The target is a bacterial acylphosphatase, with the sequence: MATHLHITGIVQGVGYRASFDAEARRLNLSGWVRNRRDGSVEALVDGPAEAIENIIAWSRRGPSLARVTDVHVSVVDSPPPHPGRFEVLPTA

The starting binder is a nanobody (VHH) of 116 residues: QLQLVESGGGLVQAGGSMRLSCAASGTSDLLKMGWHRQAPGKQRELVAKIFLTAISYDDSVKGRFTISRDNTKNTVYLQMNSLKVEDTAVYYCAALPSSGPNKLYWGQGTQVTVSS

Here is the predicted structure of the unmutated complex.
């Protein structure tokens, strides 16, 4: 089980993905983050519930240059492939 | 348009039990549902919450209160046992949707009064 985030707004080209990576590592979360070609950011996170709650709250704020209009959160069946790692994946 | 409606509050003797209910309407999927309380002259404080599948309690209520959720009705309950006078407060339901800003939605509150 893992938590999926679909992040929309002015969220690319503003340091969002790099800041998300930094925050996820600070929270010791496993997973990944990537840009999508439609302009959104997508992430998958796994870890203790408190850390997941914190990254969701952070993701809805974002870094100062971002303008986050929505973060849709859902649960998915498959955990991230590398427990204990957080990765920035290529744009898809 | 998320709306929360609490029910079940009232007057109860110390050592007694009470069950609060909170029904959510507006068809939103919810990440978090929970209960906060505000005693006279105090700040509103978390009592219990369900975040995804994780349950947590304030230390002052552990072992006495039980939070549960009926996902088919979008309803959260708070079973309060072994009530003490210090549990007297207005109890508020709170919820956080799966989409949108990180904004808690609140019910109007229900009074719980525990008499000795």
């Amino acid at each position: 089980m893992a938590t999926h985030l679909h992040i929309t707004g002015i969220v690319q080209g503003v340091g969002y993905r790099a800041s998300f990576d930094a925050e996820a590592r600070r929270l010791n979360l496993s997973g990944w983050v990537r840009n999508r070609r439609d302009g959104s950011v997508e992430a998958l996170v796994d870890g203790p519930a408190e850390a997941i709650e914190n990254i969701i709250a952070w993701s809805r704020r974002g870094p100062s240059l971002a303008r986050v209009t929505d973060v849709h959160v859902s649960v998915v069946d498959s955990p991230p492939p590398h427990p204990g790692r957080f990765e920035v994946l290529p744009t898809a | 348009q998320l709306q929360l409606v609490e029910s079940g509050g009232g007057l109860v003797q110390a050592g007694g039990s009470m069950r609060l209910s909170c029904a959510a309407s507006g068809t939103s999927d919810l990440l978090k549902m929970g209960w906060h309380r505000q005693a006279p002259g105090k700040q509103r404080e978390l009592v219990a919450k369900i975040f995804l599948t994780a349950i947590s309690y304030d230390d002052s209520v552990k072992g006495r209160f039980t939070i549960s959720r009926d996902n088919t009705k979008n309803t959260v309950y708070l079973q309060m046992n072994s009530l003490k006078v210090e549990d007297t407060a207005v109890y508020y339901c709170a919820a956080l949707p799966s989409s949108g800003p990180n904004k808690l939605y609140w019910g109007q509150g229900t009074q719980v009064t525990v008499s000795s």

The site spans a target helix, bearing A49, I52, E53, I56, A57 and R60, and a neighbouring strand from D70 to V75. Numbering runs sequentially along each chain, without an antibody scheme. All structures and binding outcomes described here come from computation, not measurement.

Binder L31, in CDR1, rests on target I56 and V73, while F51, in CDR2, covers target A49, I52, E53 and I56. Binder K32 and K49 form salt bridges with target E53. In CDR3, binder positions 97 to 100 and 102 hydrogen-bond to target R60 and the strand. Each mutant is made from, and compared with, the working design, meaning the best so far.

## Mutant 1

Substituting P to A at position 97 and G to L at position 100 makes predicted binding far weaker. Both original residues hydrogen-bond to target R60 through their backbones, and G100 also bonds to target D70. The mutant has no reliable pose, perhaps because CDR3 depends on proline's rigidity or glycine's freedom to turn.

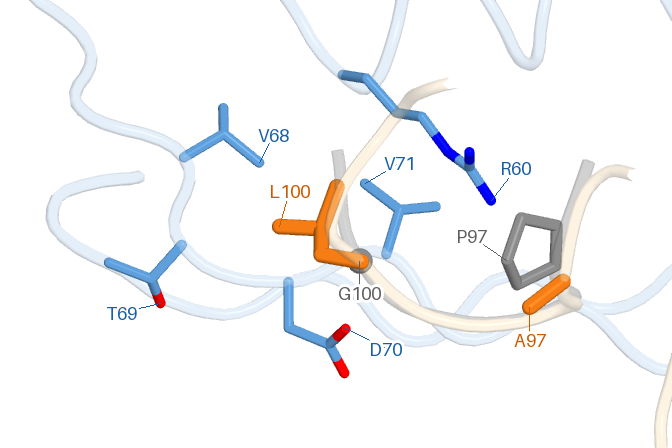
P to A at position 97 and G to L at 100 near target R60 and D70, with old side chains gray, new ones orange and target residues blue. These views use one predicted model apiece and draw its polar contacts as dashes; the discussion ignores those that don't recur across predictions.

## Mutant 2

N to R at position 102 is predicted to destabilize the complex greatly. The asparagine lies against target A57 and R60 and hydrogen-bonds to the latter. Arginine would bring a long, positive side chain beside another, which may explain why no dependable binding mode emerges.

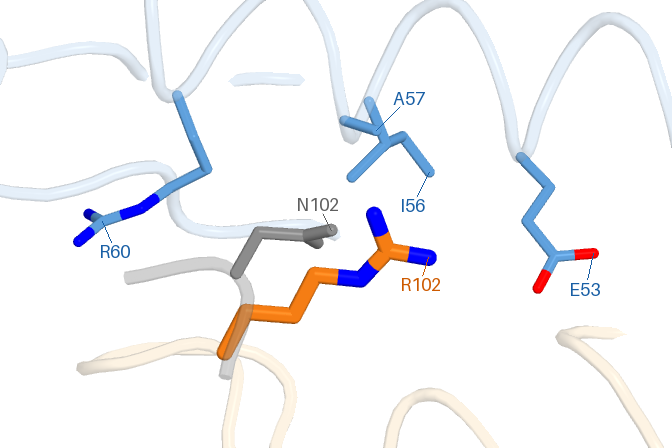
N to R at position 102, beside target A57 and R60.

## Mutant 3

With L to E at position 31 and S to Y at positions 98 and 99, the binder ranks far worse. Glutamate puts a charge where leucine meets a hydrophobic patch, and bulky rings replace serines that bond to target R60, H72 and V73. Any of these could be responsible, and the new contacts cannot be established.

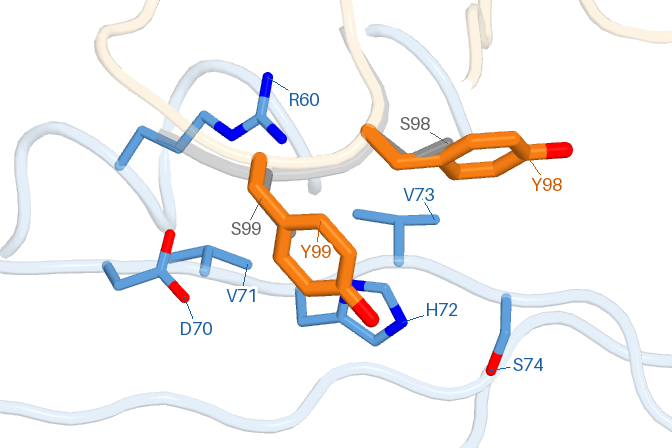
S to Y at positions 98 and 99, overlaid on the earlier pose near target R60, H72 and V73.

## Mutant 4

S to D at position 99 with G to A at position 100 is expected to hurt badly. The serine's hydrogen bond to target H72 and the glycine's backbone bonds give way to an uncertain pose. Aspartate might repel target D70, or even alanine's methyl group might strain the loop.

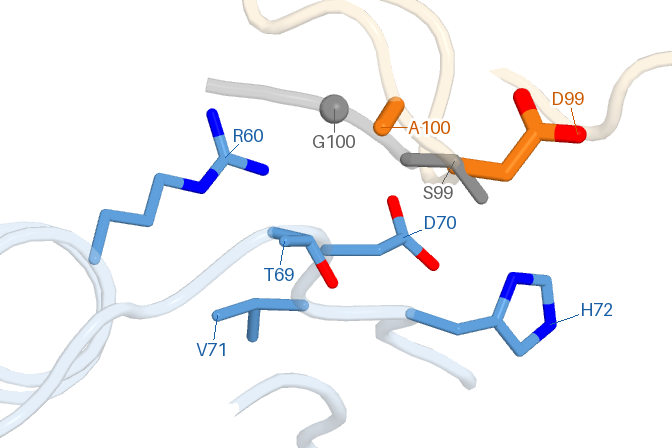
S to D at position 99 and G to A at 100, with target R60, D70 and H72.

## Mutant 5

L to V at position 31, paired with N to Q at position 102, gives much weaker predicted binding. Both substitutions conserve chemistry, yet the binder cannot be placed reliably. Length may matter: valine could fall short of target I56 and V73, or glutamine could overshoot the bond to target R60.

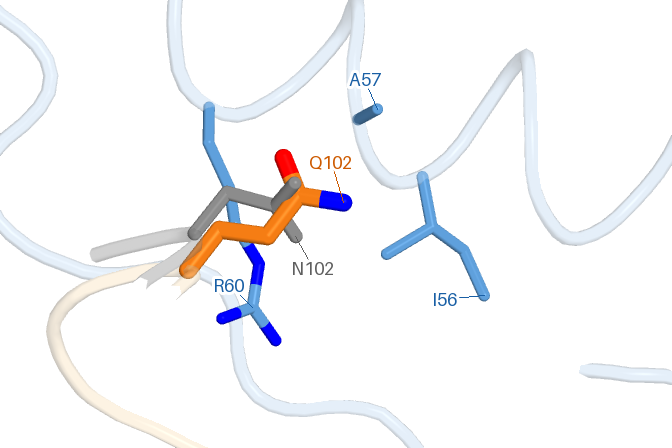
N to Q at position 102, facing target I56, A57 and R60.

## Mutant 6

G to N at position 100, alone, ranks far worse. Glycine offers its backbone to target R60 and D70, whereas asparagine yields no convincing complex. The turn probably needs glycine's backbone angles or lacks room for a side chain, which would also fit mutants 1 and 4.

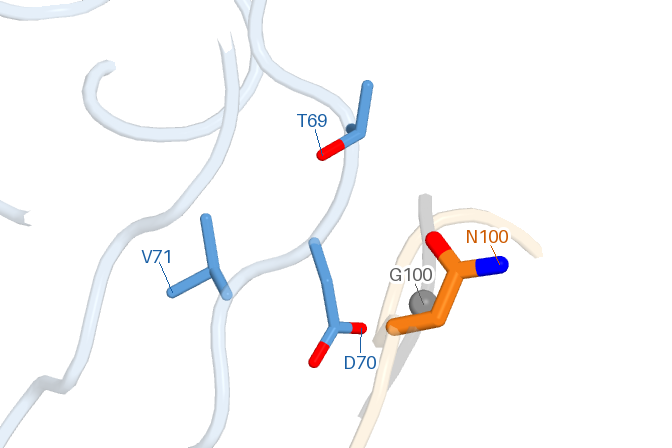
G to N at position 100, next to target T69, D70 and V71.

## Mutant 7

N to H at position 102 leaves predicted binding about the same. Like asparagine, histidine touches target A57 and R60 and hydrogen-bonds to R60, although binder G100 loses its own bond to that arginine. The compact polar ring appears to be an adequate stand-in, but the working design keeps asparagine.

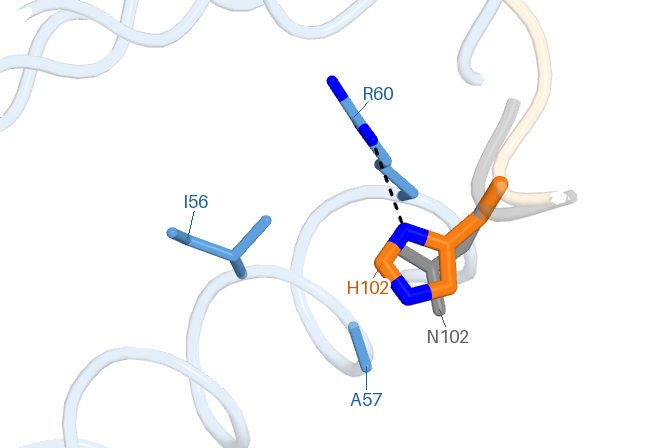
N to H at position 102, against target I56, A57 and R60.

## Mutant 8

The mutant with S to W at position 98 and N to Y at position 102 is predicted to bind more weakly. W98 lies on target V73 and S74 but gives up the serine's backbone bonds to R60 and V73. Y102 reaches target I56, which binder F51 no longer contacts. The added aromatic packing apparently does not repay these losses.

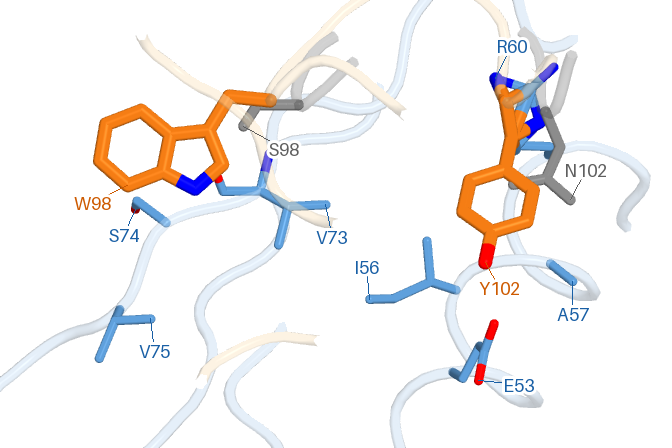
S to W at position 98 and N to Y at 102, among target I56, R60, V73 and S74.

## Mutant 9

Combining F to I at position 51, L to I at position 52 and S to G at position 99 is expected to hurt severely. Binder L52 only grazes the target, so likelier causes are the removal of the ring from the target helix or of the hydroxyl near target H72. No trustworthy pose is available to distinguish them.

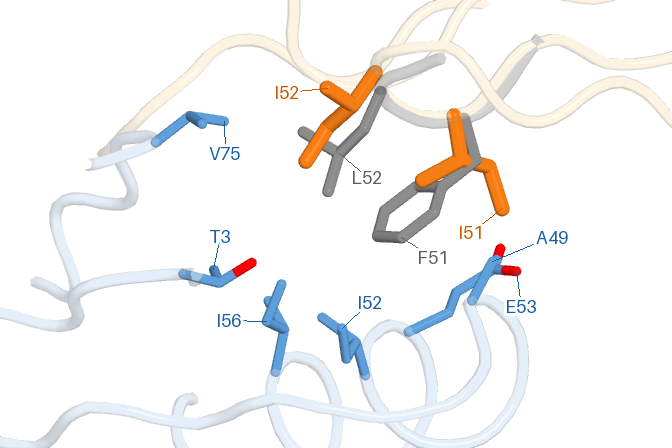
F to I at position 51 and L to I at 52, superimposed on the earlier pose near target I52, I56 and V75.

## Mutant 10

S to T at position 99 plus N to L at position 102 ranks much worse. Leucine's side chain cannot hydrogen-bond to target R60, and threonine adds a branch beside target H72. Either could underlie the failure to find a well-defined complex.

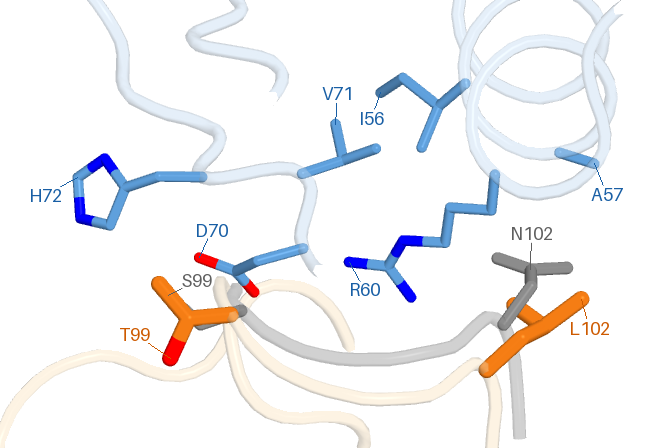
S to T at position 99 and N to L at 102, with target A57, R60 and H72.

## Mutant 11

S to I at position 98 with N to D at position 102 is predicted to stabilize the complex. I98 keeps the backbone bonds to target R60 and V73. D102 stays against target A57 and R60, trading the hydrogen bond for a salt bridge with target R61, and binder G100 gains a backbone bond to target V71. A carboxylate plausibly suits the adjacent arginines. Both substitutions enter the working design.

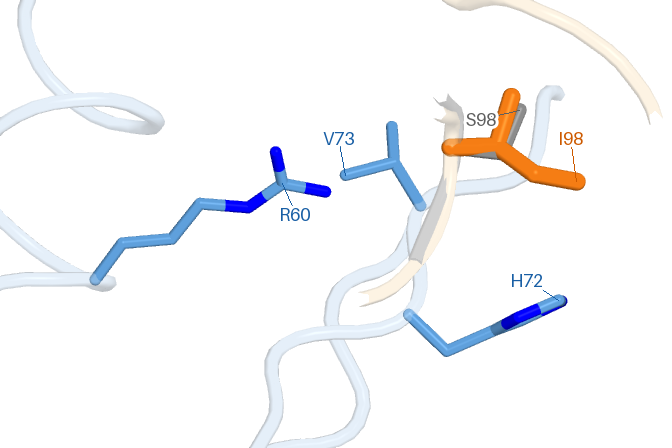
S to I at position 98, beside target R60, H72 and V73.

## Mutant 12

After P to Y at position 97 and S to T at position 99, predicted binding is far weaker. Y97 retains the backbone bond to target R60, while T99 touches target H72 without serine's hydrogen bond. These modest changes hardly explain so large a drop, and losing proline's constraint on the loop may contribute.

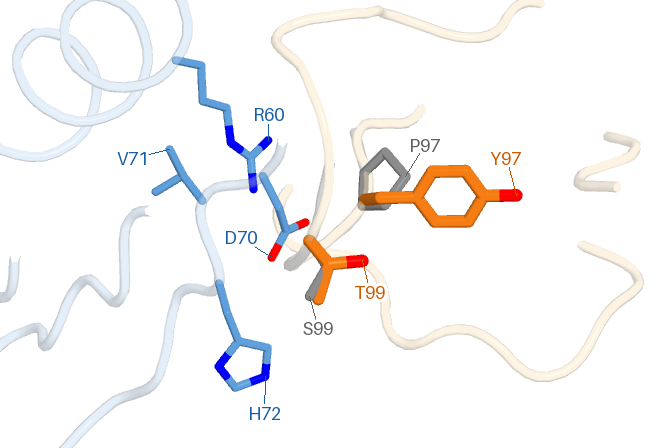
P to Y at position 97 and S to T at 99, near target R60 and H72.

## Mutant 13

F to N at position 51 and G to I at position 100 are together predicted to destabilize the complex sharply. One removes the ring covering the target helix, and the other burdens a turn whose backbone bonds to target R60, D70 and V71. Either might suffice to leave the pose unresolved, as it is here.

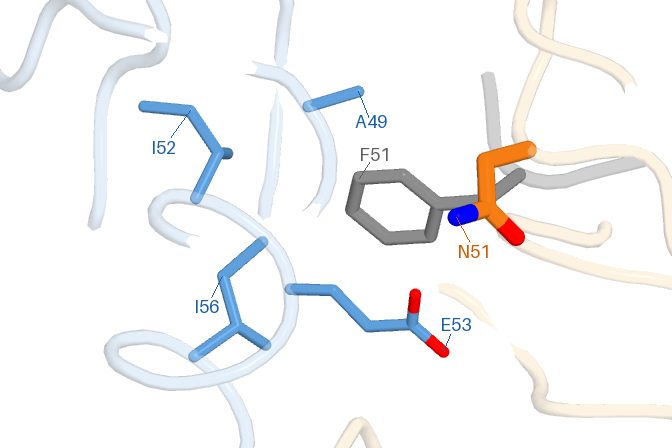
F to N at position 51, placed on the earlier pose beside target A49, I52, E53 and I56.

## Mutant 14

D to H at position 102 ranks far worse. Histidine hydrogen-bonds to target R60, but the salt bridge to target R61 disappears, as does the bond from binder G100 to target V71. This single substitution shows the value of aspartate in the design carrying I98, probably through those interactions.

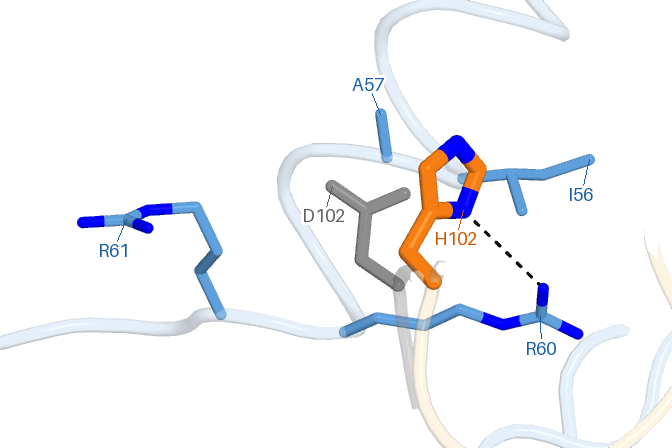
D to H at position 102, with target A57, R60 and R61.

## Mutant 15

With F to K at position 51, the nanobody is predicted to bind much more weakly. Lysine could in principle pair with target E53, but binder K32 and K49 already do so. No credible pose is found, which suggests that covering target I52 and I56 matters more than another charge.

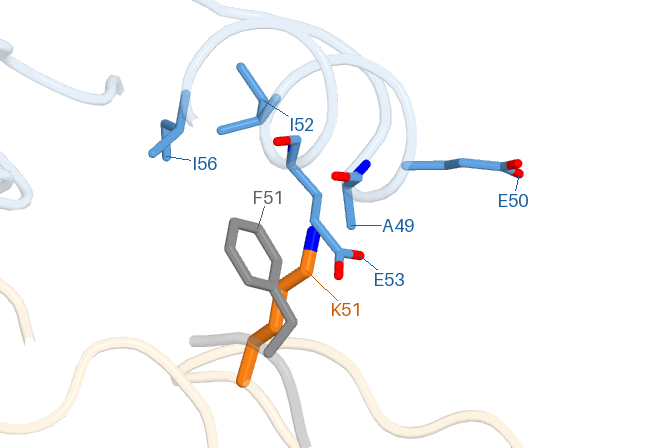
F to K at position 51, overlaid on the earlier pose near target I52, E53 and I56.

## Mutant 16

Together, I to N at position 98, D to H at position 102 and L to D at position 104 are expected to help. N98 keeps the backbone bond to target R60, lies against target V73 and hydrogen-bonds to its backbone. H102 gives up the salt bridge but contacts target I56, A57 and R60, bonding to R60. Position 104 makes no steady contact before or after.

Elsewhere, binder L31 leaves target I56, binder F51 leaves target A49, and binder S99 loses its bond to target H72, so the contacts do not fully explain the gain. Since histidine alone ranks far worse, its effect seems to be offset by one or both companions. All three substitutions are carried forward.

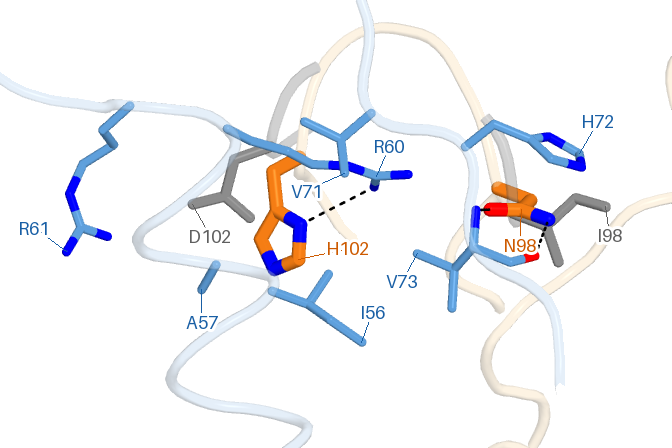
I to N at position 98 and D to H at 102, among target I56, R60, R61 and V73.

## Mutant 17

S to K at position 99 makes predicted binding stronger. The serine by now only brushes target R60 and D70, whereas lysine lies against D70, and binder T53 gains contact with target M1. Longer reach and complementary charge probably help, although no salt bridge is seen. K99 joins the working design.

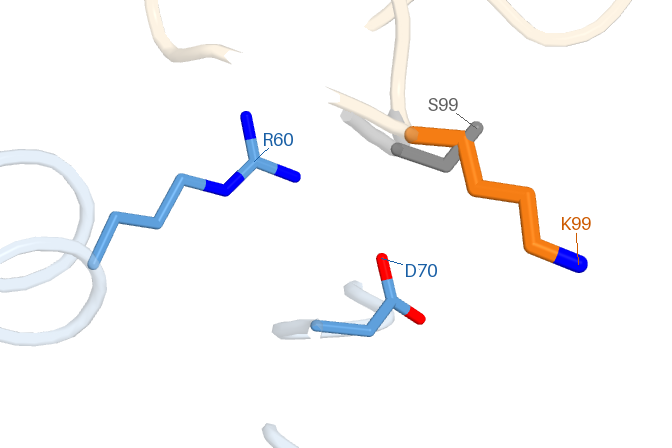
S to K at position 99, near target R60 and D70.

## Mutant 18

F to W at position 51 is expected to hurt greatly. Phenylalanine contacts target I52, E53 and I56, but tryptophan retains only E53. The larger ring apparently cannot settle against the isoleucines, so aromatic character alone seems insufficient.

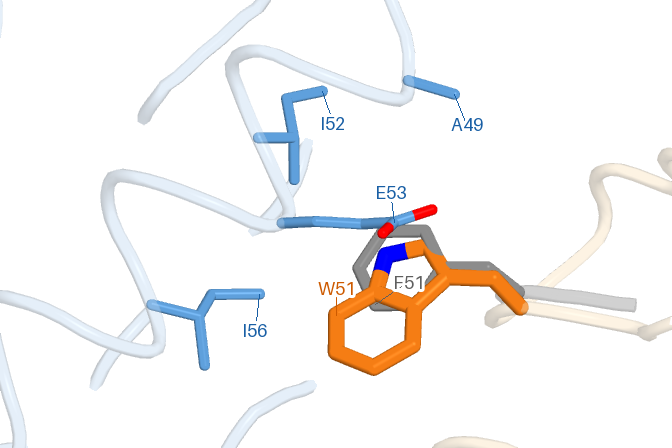
F to W at position 51, against target A49, I52, E53 and I56.

## The resulting design

The best design is mutant 17, which ranks far better than the starting nanobody and differs from it by carrying N98, K99, H102 and D104: QLQLVESGGGLVQAGGSMRLSCAASGTSDLLKMGWHRQAPGKQRELVAKIFLTAISYDDSVKGRFTISRDNTKNTVYLQMNSLKVEDTAVYYCAALPNKGPHKDYWGQGTQVTVSS

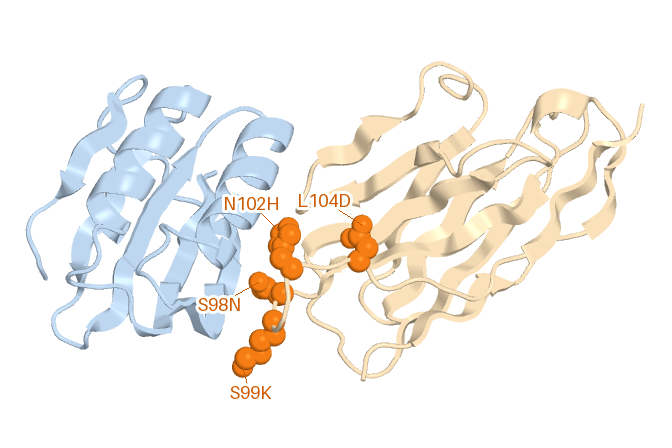
The whole final complex, with the target pale blue, the binder pale orange and side chains that differ from the start as orange spheres.

Along the target helix, the predictions favor phenylalanine at binder position 51, covering target I52 and I56, over either lysine or the larger tryptophan. Binder K32 and K49 pair with target E53, though neither is tested by substitution. Binder L31 and L52 supply hydrophobic contact with target V73 and V75.

In CDR3, the predictions favor keeping P97 and G100, which probably shape the loop, and preserving the backbone bonds from positions 97 and 98 to target R60. Lysine at position 99 suits target D70 in the final loop. Position 102 does best with a compact polar partner for the target's arginines, chosen together with its neighbours: aspartate alongside I98, or histidine alongside N98 and D104. The predictions argue against arginine at 102 and against replacing glycine at 100. Bulky aromatics in CDR3 and a charge at position 31 also look unfavorable, although that evidence comes only from combined substitutions.